# Mutating a nanobody against a Naegleria stress-response barrel protein

The surface covered by the binder was mostly helical, running from a stretch rich in charged and polar side chains to a hydrophobic patch where helix, strand and loop residues met. It belonged to a stress-response A/B barrel domain-containing protein from Naegleria, and the binder was a nanobody (VHH). All structures and binding outcomes here came from computation, not measurement.

Target sequence, possibly one domain of the protein: MSKKVDHVVFFKLREVSEEKEKELMEELNALPSKIEGVQTLTFGRNITPERAKGYNYALRATFDSREIIQKYAIHPDHVKVATKLKELFEAPPICLDWEY

Starting nanobody: QVQLVESGGGLVQAGDSLRLSCAASGRTSSKYVVGWFRQALGKEREFVAVIRSSDGTTYYTDSVKGRFTISRDNAKNTVYLQMNSLKPEDTAVYYCARRDYDDDDDYSIEWGPIYWGQGTQVTVSS

Folding the sequences together gives this model.
Amino acid sequence: MSKKVDHVVFFKLREVSEEKEKELMEELNALPSKIEGVQTLTFGRNITPERAKGYNYALRATFDSREIIQKYAIHPDHVKVATKLKELFEAPPICLDWEY
Amino acid sequence: QVQLVESGGGLVQAGDSLRLSCAASGRTSSKYVVGWFRQALGKEREFVAVIRSSDGTTYYTDSVKGRFTISRDNAKNTVYLQMNSLKPEDTAVYYCARRDYDDDDDYSIEWGPIYWGQGTQVTVSS
């Protein structure tokens, strides 16, 4: 009965090697299996840069409820990969969460 | 830098209660999230409970709902985990983690600095 949450983040990331990009993709894609309450997660490179204002990556996750937002934020598996992403920030990311 | 110290662990009987404390010291943010995690011998660390400072919202893993309560005392800069009706399955090292809002970067909480305590042992005998 709880509303689900879509969690979306747009990034401006420094360019990295193909190997580093693959490592980030694999770590992020594994989070739903490691964090109960995270139903899905995708992370990818933007393929339509013309109106993206320099944002070149995006993440979309679905959470079981709004309380999962804070569990996700503190969870060590997320923290590990989030720390790697933060090292690549060229600008603050845009973060949105909404219920549905 | 923030330092976290857990306390309140010990050896108890099934059905007993314990209260764990997670005391924060140093330069802390008023916007934070604190979570409790536990790790039983030979198992992966698992989530137990979390509290958000802004509105006091809490969330618990299913196995502890109705038995554990997370709360905070802002004057003491301390978060508590009240553990009632303890079971042998609750035996673990309990860790607190704190994530502060990074006021300097205007980022969301998920990009802020993270701090961990060193853990406190809880042992529940049958």

Residues were numbered sequentially along each chain, not by an antibody scheme. Each step mutated the template, meaning the best design so far, and was judged against it. Mutated residues were always the binder's, and their contact partners the target's.

## Step 1: Val33 and Arg99

Alanine went in place of Val33 in CDR1, which rested against the target's Gln70 and Ile74, and glutamine in place of Arg99 in CDR3, which hydrogen-bonded to the Ala73 backbone and touched Val79. The pair was predicted to diminish binding sharply. No reliable complex emerged; both shorter side chains may have fallen short of their partners.

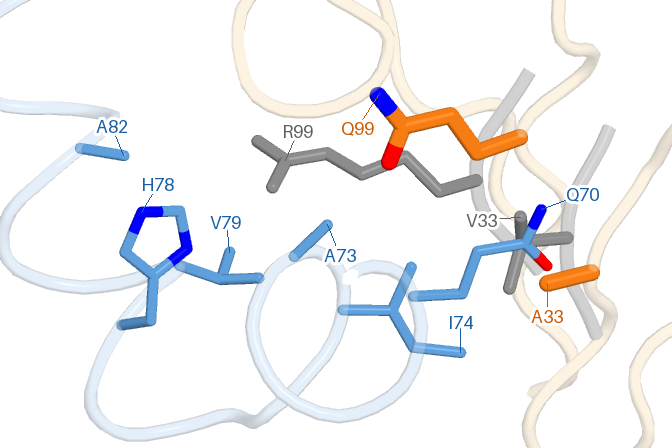
Glutamine in place of Arg99 and alanine in place of Val33 near Gln70, Ala73, Ile74 and Val79, with old side chains gray, new ones orange and target residues blue. The close-ups each come from a single predicted structure, whose polar contacts are dashed; the description keeps to bonds found in a majority of the models.

## Step 2: Val50, Arg52 and Thr57

CDR2 received tyrosine in place of Val50, histidine in place of Arg52 and valine in place of Thr57. Val50 and Arg52 leaned on Gln70, with Arg52 near the like-charged Arg66, while Thr57 grazed Glu67 and Gln70. Predicted binding diminished. Tyr50 hydrogen-bonded to the Glu67 backbone and met Gln70 and Lys71, His52 kept Gln70, and Val57 made no lasting contact. The added contacts did not explain the loss.

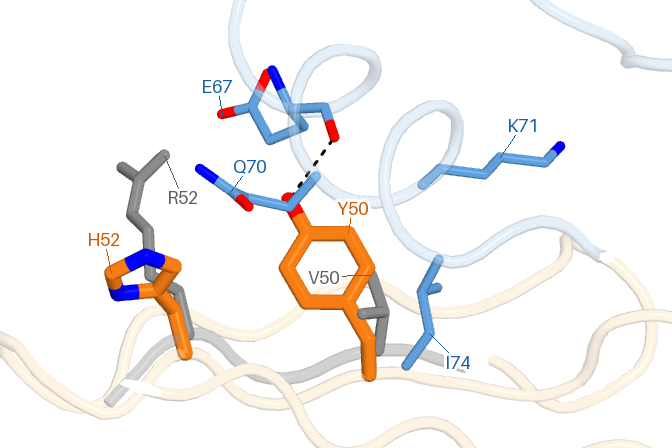
Tyrosine in place of Val50 and histidine in place of Arg52, beside Glu67, Gln70 and Lys71.

## Step 3: Asp102, Asp105 and Tyr107

CDR3 took phenylalanine in place of Asp102, asparagine in place of Asp105 and serine in place of Tyr107. Asp102 formed a salt bridge with Lys86, Asp105 brushed that lysine, and Tyr107 covered Lys86, Phe89, Pro92 and Pro93. These mutations were predicted to diminish binding. Only Ser107 held a steady contact, a hydrogen bond to the Cys95 backbone, probably too little to repay the lost bridge and ring.

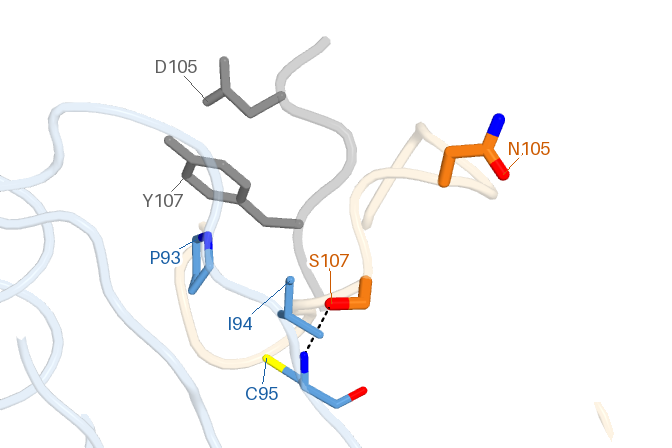
Serine in place of Tyr107 and asparagine in place of Asp105 near Pro93 and Cys95, with the old binder overlaid on the new pose.

## Step 4: Thr57, Tyr59 and Arg99

Tryptophan was put in place of the marginally engaged Thr57, glycine in place of Tyr59, which lay across Glu67, Ile68 and Lys71, and serine in place of Arg99, the partner of Ala73. A large drop in binding was predicted, and the pose became uncertain. Stripping side chains from separate parts of the helical surface was a plausible cause.

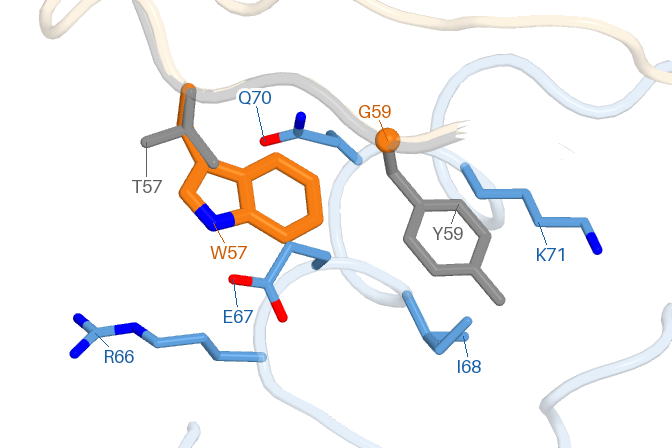
Glycine in place of Tyr59 and tryptophan in place of Thr57, overlaid on the earlier pose by Glu67, Ile68 and Lys71.

## Step 5: Val33, Arg99 and Tyr107

This step combined alanine in place of Val33 (beside Gln70 and Ile74), asparagine in place of Arg99 (bonded to Ala73) and leucine in place of Tyr107 (over Phe89 and the prolines). Binding was predicted to diminish greatly. The binder could not be placed with confidence, echoing step 1, so leucine's own effect stayed unknown.

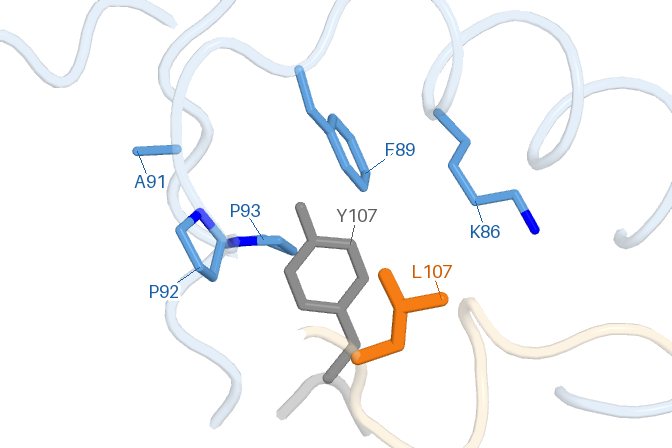
Leucine in place of Tyr107, with Lys86, Phe89, Pro92 and Pro93.

## Step 6: Val33 and Asp105

Phenylalanine was introduced both in place of Val33, against Gln70 and Ile74, and in place of Asp105, at the fringe of Lys86. The prediction was for much diminished binding, with no trustworthy pose. Since smaller and larger residues had now both fared badly in combination, position 33 may have needed valine's particular size.

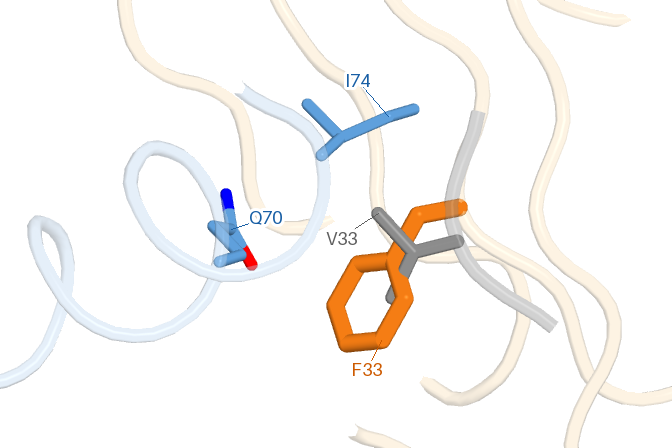
Phenylalanine in place of Val33, next to Gln70 and Ile74.

## Step 7: Arg99 and Tyr107

Tyrosine stood in place of Arg99, which reached Ala73 and Val79, and tryptophan in place of Tyr107, which spanned Lys86 to Pro93. Together they were predicted to diminish binding severely. No dependable arrangement was found. A rigid ring probably could not mimic arginine's long, flexible reach to a backbone carbonyl.

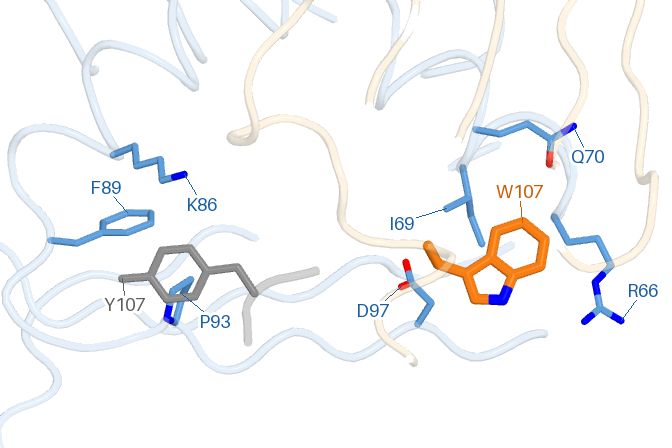
Tryptophan in place of Tyr107, overlaid on the earlier pose, with Lys86, Phe89 and Pro93 among the residues drawn.

## Step 8: Gly35, Tyr107 and Ile114

The mutations were serine in place of Gly35, which skimmed Ile74, proline in place of Tyr107 at the hydrophobic patch, and threonine in place of Ile114, which touched Val79. The computed result was diminished binding. The pose shifted: Pro107 only grazed Ile69 and Asp97, Ser35 and Thr114 had no steady partners, and the binder's Phe37 left Ile74 and His75. Proline may have reshaped CDR3.

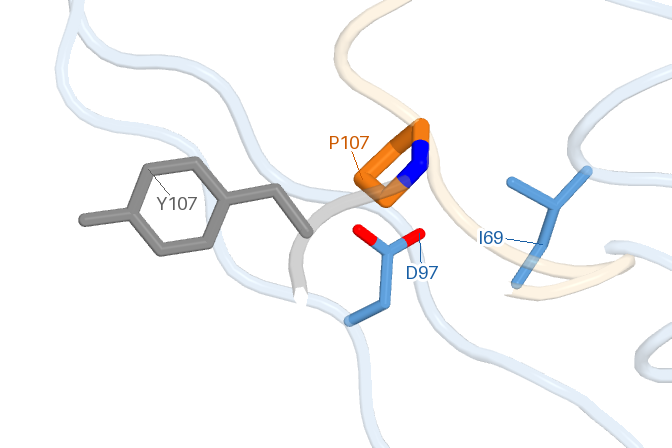
Proline in place of Tyr107 near Ile69 and Asp97, with the old binder overlaid on the new pose.

## Step 9: Val33 and Val50

Tryptophan went in place of Val33 and glutamine in place of Val50. Both valines bordered Gln70, and Val33 also met Ile74. Predicted binding fell steeply, leaving no credible complex. Compact valines probably suited the narrow space against this helix better than longer side chains did.

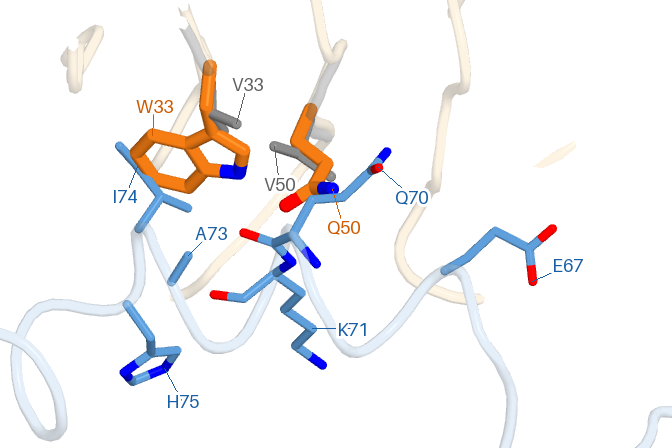
Glutamine in place of Val50 and tryptophan in place of Val33, overlaid on the earlier pose by Gln70, Lys71 and Ile74.

## Step 10: Tyr59 and Asp105

Leucine was tried in place of Tyr59, which covered Glu67, Ile68 and Lys71, along with glutamate in place of Asp105, in faint contact with Lys86. The pair was predicted to boost binding, and this variant became the template. Leu59 kept the same partners, while Glu105 had no steady one. Leucine may have fitted Ile68 and the neighboring side-chain stems more snugly, though neither mutation was tested alone.

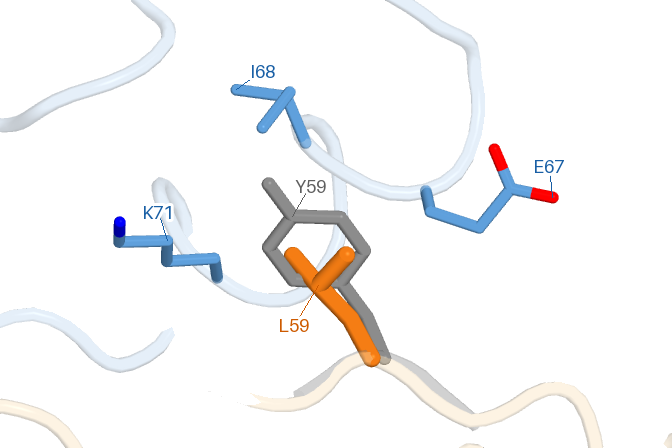
Leucine in place of Tyr59, against Glu67, Ile68 and Lys71.

## Step 11: Val33, Asp106 and Ser108

The template received phenylalanine in place of Val33 (on Gln70 and Ile74), glycine in place of Asp106 (no steady partner) and threonine in place of Ser108 (just reaching Cys95). This was predicted to diminish binding heavily. Phe33 added Ala73, Gly106 brushed Pro92 and Thr108 settled on Cys95, but the binder's Ala97 lost Ile74, and both Asp102 and Tyr107 lost Lys86. The ring may have pushed neighboring contacts apart.

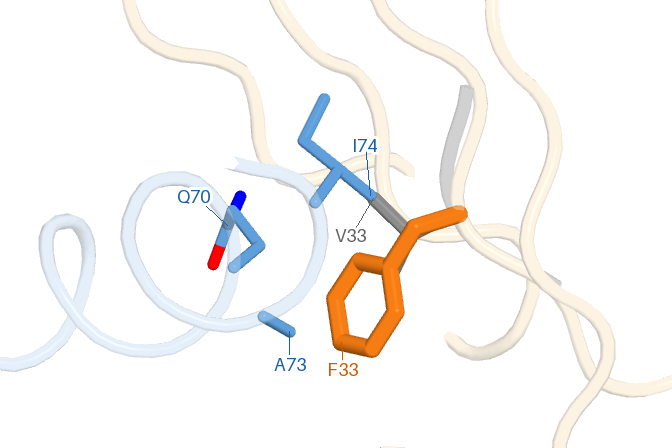
Phenylalanine in place of Val33, with Gln70, Ala73 and Ile74.

## Step 12: Val33, Thr58 and Tyr107

Methionine in place of Val33 was joined by tryptophan in place of both Thr58 and Tyr107. Val33 met Gln70 and Ile74, Thr58 skirted Glu67 and Gln70, and Tyr107 lay on Lys86, Phe89 and Pro92. Modelled binding was greatly diminished, and the pose was unresolved. Even flexible methionine may have been too long for position 33, although either tryptophan could have contributed.

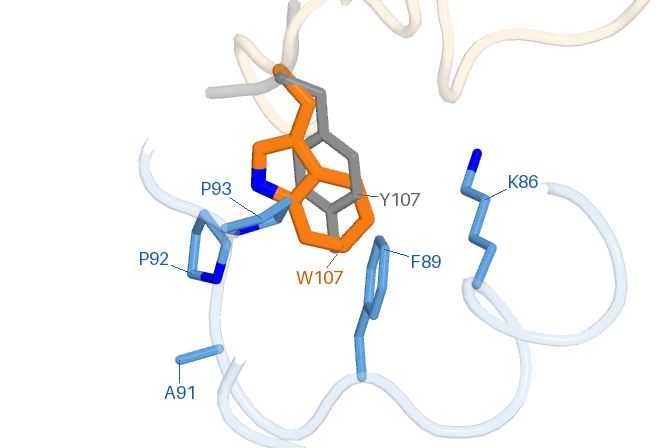
Tryptophan in place of Tyr107, beside Lys86, Phe89 and Pro92.

## Step 13: Ile109 and Trp111

CDR3 took threonine in place of Ile109, which grazed Ala73, and phenylalanine in place of Trp111, which nestled among Phe11, Ala82, Leu85, Phe89 and Pro93 and made a backbone hydrogen bond to Lys86. The variant was predicted to diminish binding. Phe111 preserved those contacts and added Val9, but Thr109 disengaged, and the binder lost both the Asp102 salt bridge and Thr57's hydrogen bond to Gln70. The cost may therefore have arisen outside the hydrophobic patch.

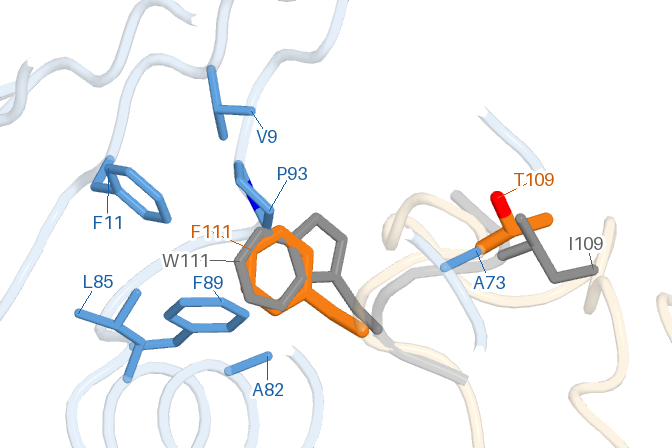
Phenylalanine in place of Trp111 and threonine in place of Ile109, with Val9, Phe11, Ala73 and Phe89.

## Step 14: Arg52, Glu110 and Ile114

Asparagine went in place of Arg52, which sat near the target's Arg66, aspartate in place of Glu110, which hydrogen-bonded to His7 and touched Ala73 and His78, and alanine in place of Ile114, on Val79. A boost in binding was predicted, and these mutations were carried into the template. Asn52 hydrogen-bonded to Gln70, Asp110 lay against Tyr72 and His78, and Ala114 retained Val79. The binder's Ile109 gained Ala73 and Trp111 gained Cys95, while Val33 left Gln70. Trading charge repulsion for a hydrogen bond plausibly helped, but histidine at 52 had brought no net gain in step 2, and the credit could not be divided.

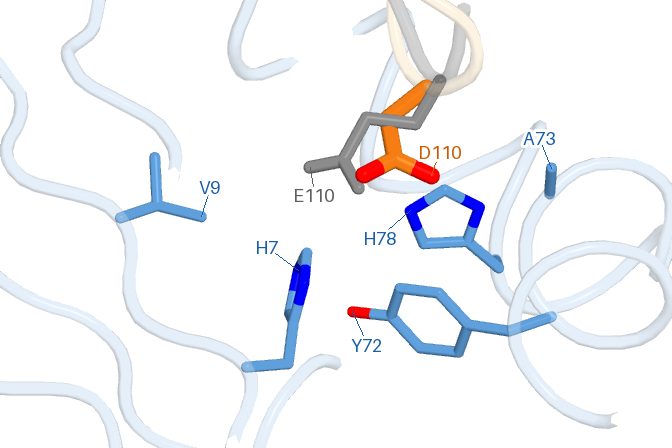
Aspartate in place of Glu110, near His7, Tyr72 and His78.

## Step 15: Val50 and Arg98

Proline was put in place of Val50, against Gln70, and glutamate in place of Arg98, which only skimmed Ile74. The pair was predicted to diminish binding drastically. No convincing pose remained, perhaps because proline or the charge reversal disturbed the nanobody's own structure.

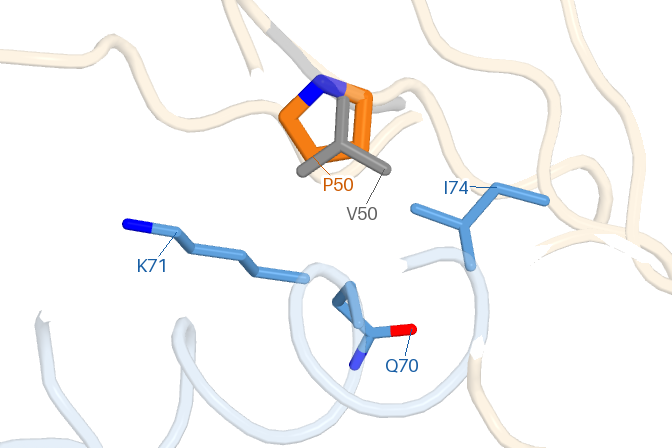
Proline in place of Val50, overlaid on the earlier pose by Gln70, Lys71 and Ile74.

## Step 16: Arg99, Tyr107 and Gly112

This step used proline in place of Arg99 (bonded to Ala73), glutamate in place of Tyr107 (resting on Lys86) and aspartate in place of Gly112 (brushing Lys86). Predicted binding diminished sharply, without a reliable complex. Proline could not donate arginine's hydrogen bond, and new acids near Lys86 apparently did not compensate.

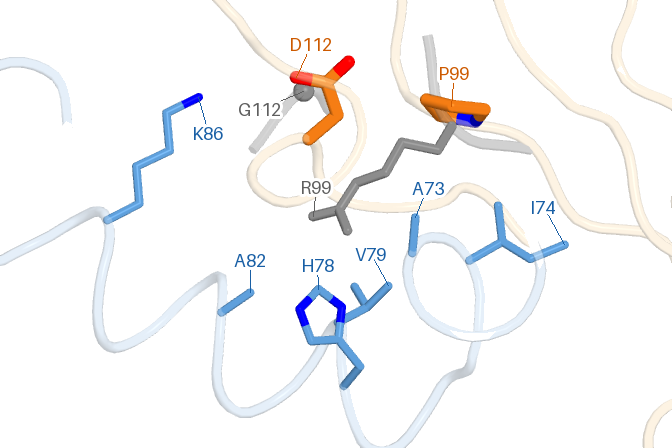
Proline in place of Arg99 and aspartate in place of Gly112, with Ala73, Val79 and Lys86.

## Step 17: Gly35, Arg98 and Trp111

Methionine in place of Gly35 and tyrosine in place of Arg98 altered residues at the edge of Ile74, while valine in place of Trp111 altered the occupant of the hydrophobic patch. The set was predicted to diminish binding greatly, and the binder's position was uncertain. Valine was probably too small for the patch, and the other mutations may have added crowding.

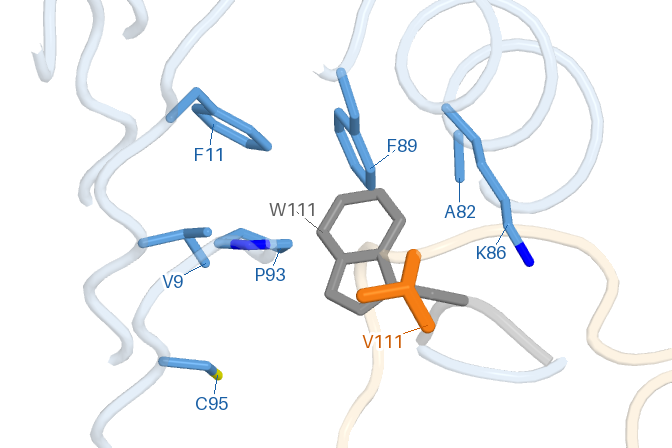
Valine in place of Trp111, among Phe11, Ala82, Phe89 and Pro93.

## Step 18: Leu59 and Trp111

Tyrosine returned in place of Leu59, on Glu67, Ile68 and Lys71, and leucine went in place of Trp111, amid Phe11, Phe89 and their neighbors. A large loss of binding was predicted. Tyr59 kept the same partners, but the pose shifted. Leu111 retained the backbone bond to Lys86 yet left the patch for Ala73, and the binder's Ile109 and Asp110 lost their contacts. Hydrophobicity without a broad ring seemed insufficient at 111.

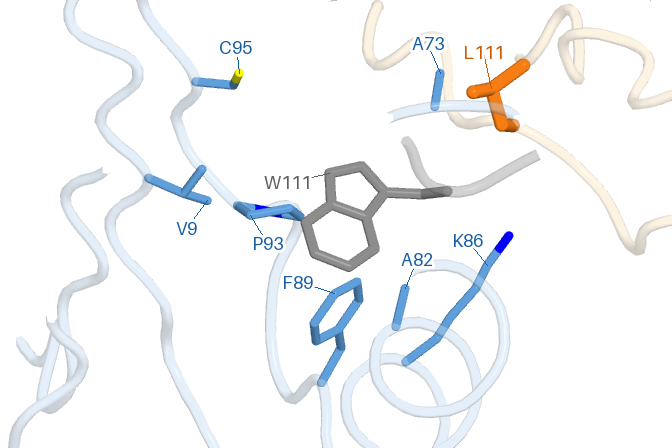
Leucine in place of Trp111, with Ala73, Ala82, Lys86 and Phe89.

## Step 19: Asp106 and Trp111

Tyrosine was tried in place of Asp106, which grazed Pro92, with phenylalanine in place of Trp111 in the hydrophobic patch. Predicted binding was essentially unchanged, and the template was kept. Tyr106 met Phe89, Ala91 and Pro92 and made a backbone hydrogen bond to Lys86. Phe111 held most of the patch but not Leu85 or Cys95, so gains and losses may have cancelled.

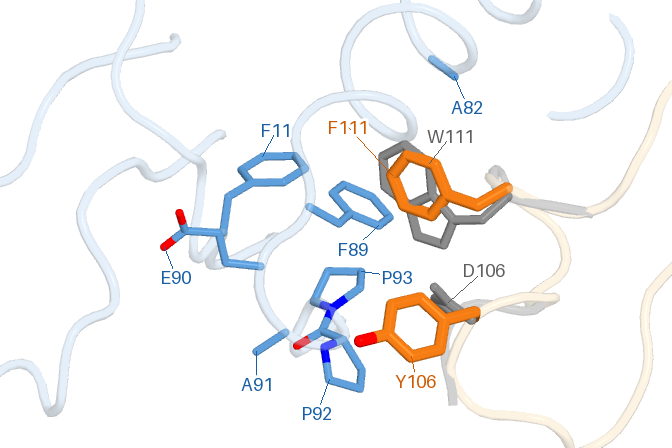
Phenylalanine in place of Trp111 and tyrosine in place of Asp106, with Phe11, Phe89 and Pro92.

## The resulting design

The best design came from step 14 and carried Asn52, Leu59, Glu105, Asp110 and Ala114. It was predicted to bind far better than the starting nanobody, with a confidently modelled interface.

Final sequence: QVQLVESGGGLVQAGDSLRLSCAASGRTSSKYVVGWFRQALGKEREFVAVINSSDGTTLYTDSVKGRFTISRDNAKNTVYLQMNSLKPEDTAVYYCARRDYDDDEDYSIDWGPAYWGQGTQVTVSS

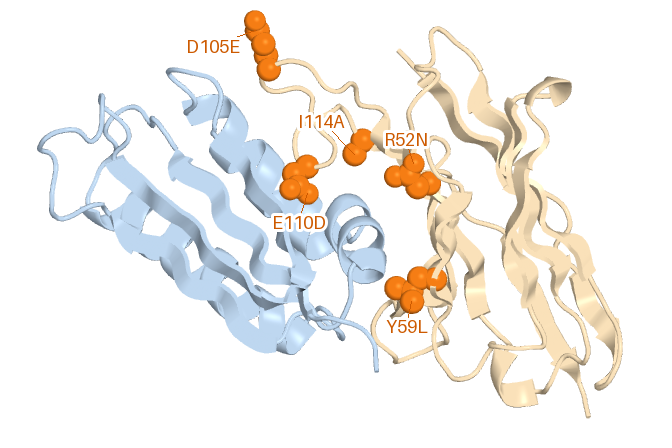
The whole final complex, with the target pale blue, the binder pale orange and side chains that differ from the start as orange spheres.

## What this target wants from a binder

The predictions favored a broad aromatic ring at binder position 111, filling the target patch around Phe11, Ala82, Leu85, Phe89 and Pro93. Tryptophan served best, phenylalanine could hold the site, and variants with leucine or valine fared very poorly. They also favored keeping Arg99, whose long side chain reached the Ala73 backbone, and Tyr107 against Lys86.

Along the target's Glu67 to Ile74 stretch, the preference was for compact valines at binder positions 33 and 50, leucine at 59, and a neutral hydrogen-bonding asparagine at 52, away from a like-charge pairing with Arg66. The shorter Asp110 and Ala114 sufficed against His78 and Val79. The binder's framework Phe37, Phe47 and Trp116 covered Lys71 and Ile74 to Pro76 but were never mutated.

The predictions argued against resizing Val33, enlarging Val50 or Gly35, replacing Arg99, and placing proline at contact positions. Because mutations always came in groups, these preferences remained inferences, and extra contacts alone did not guarantee better predicted binding.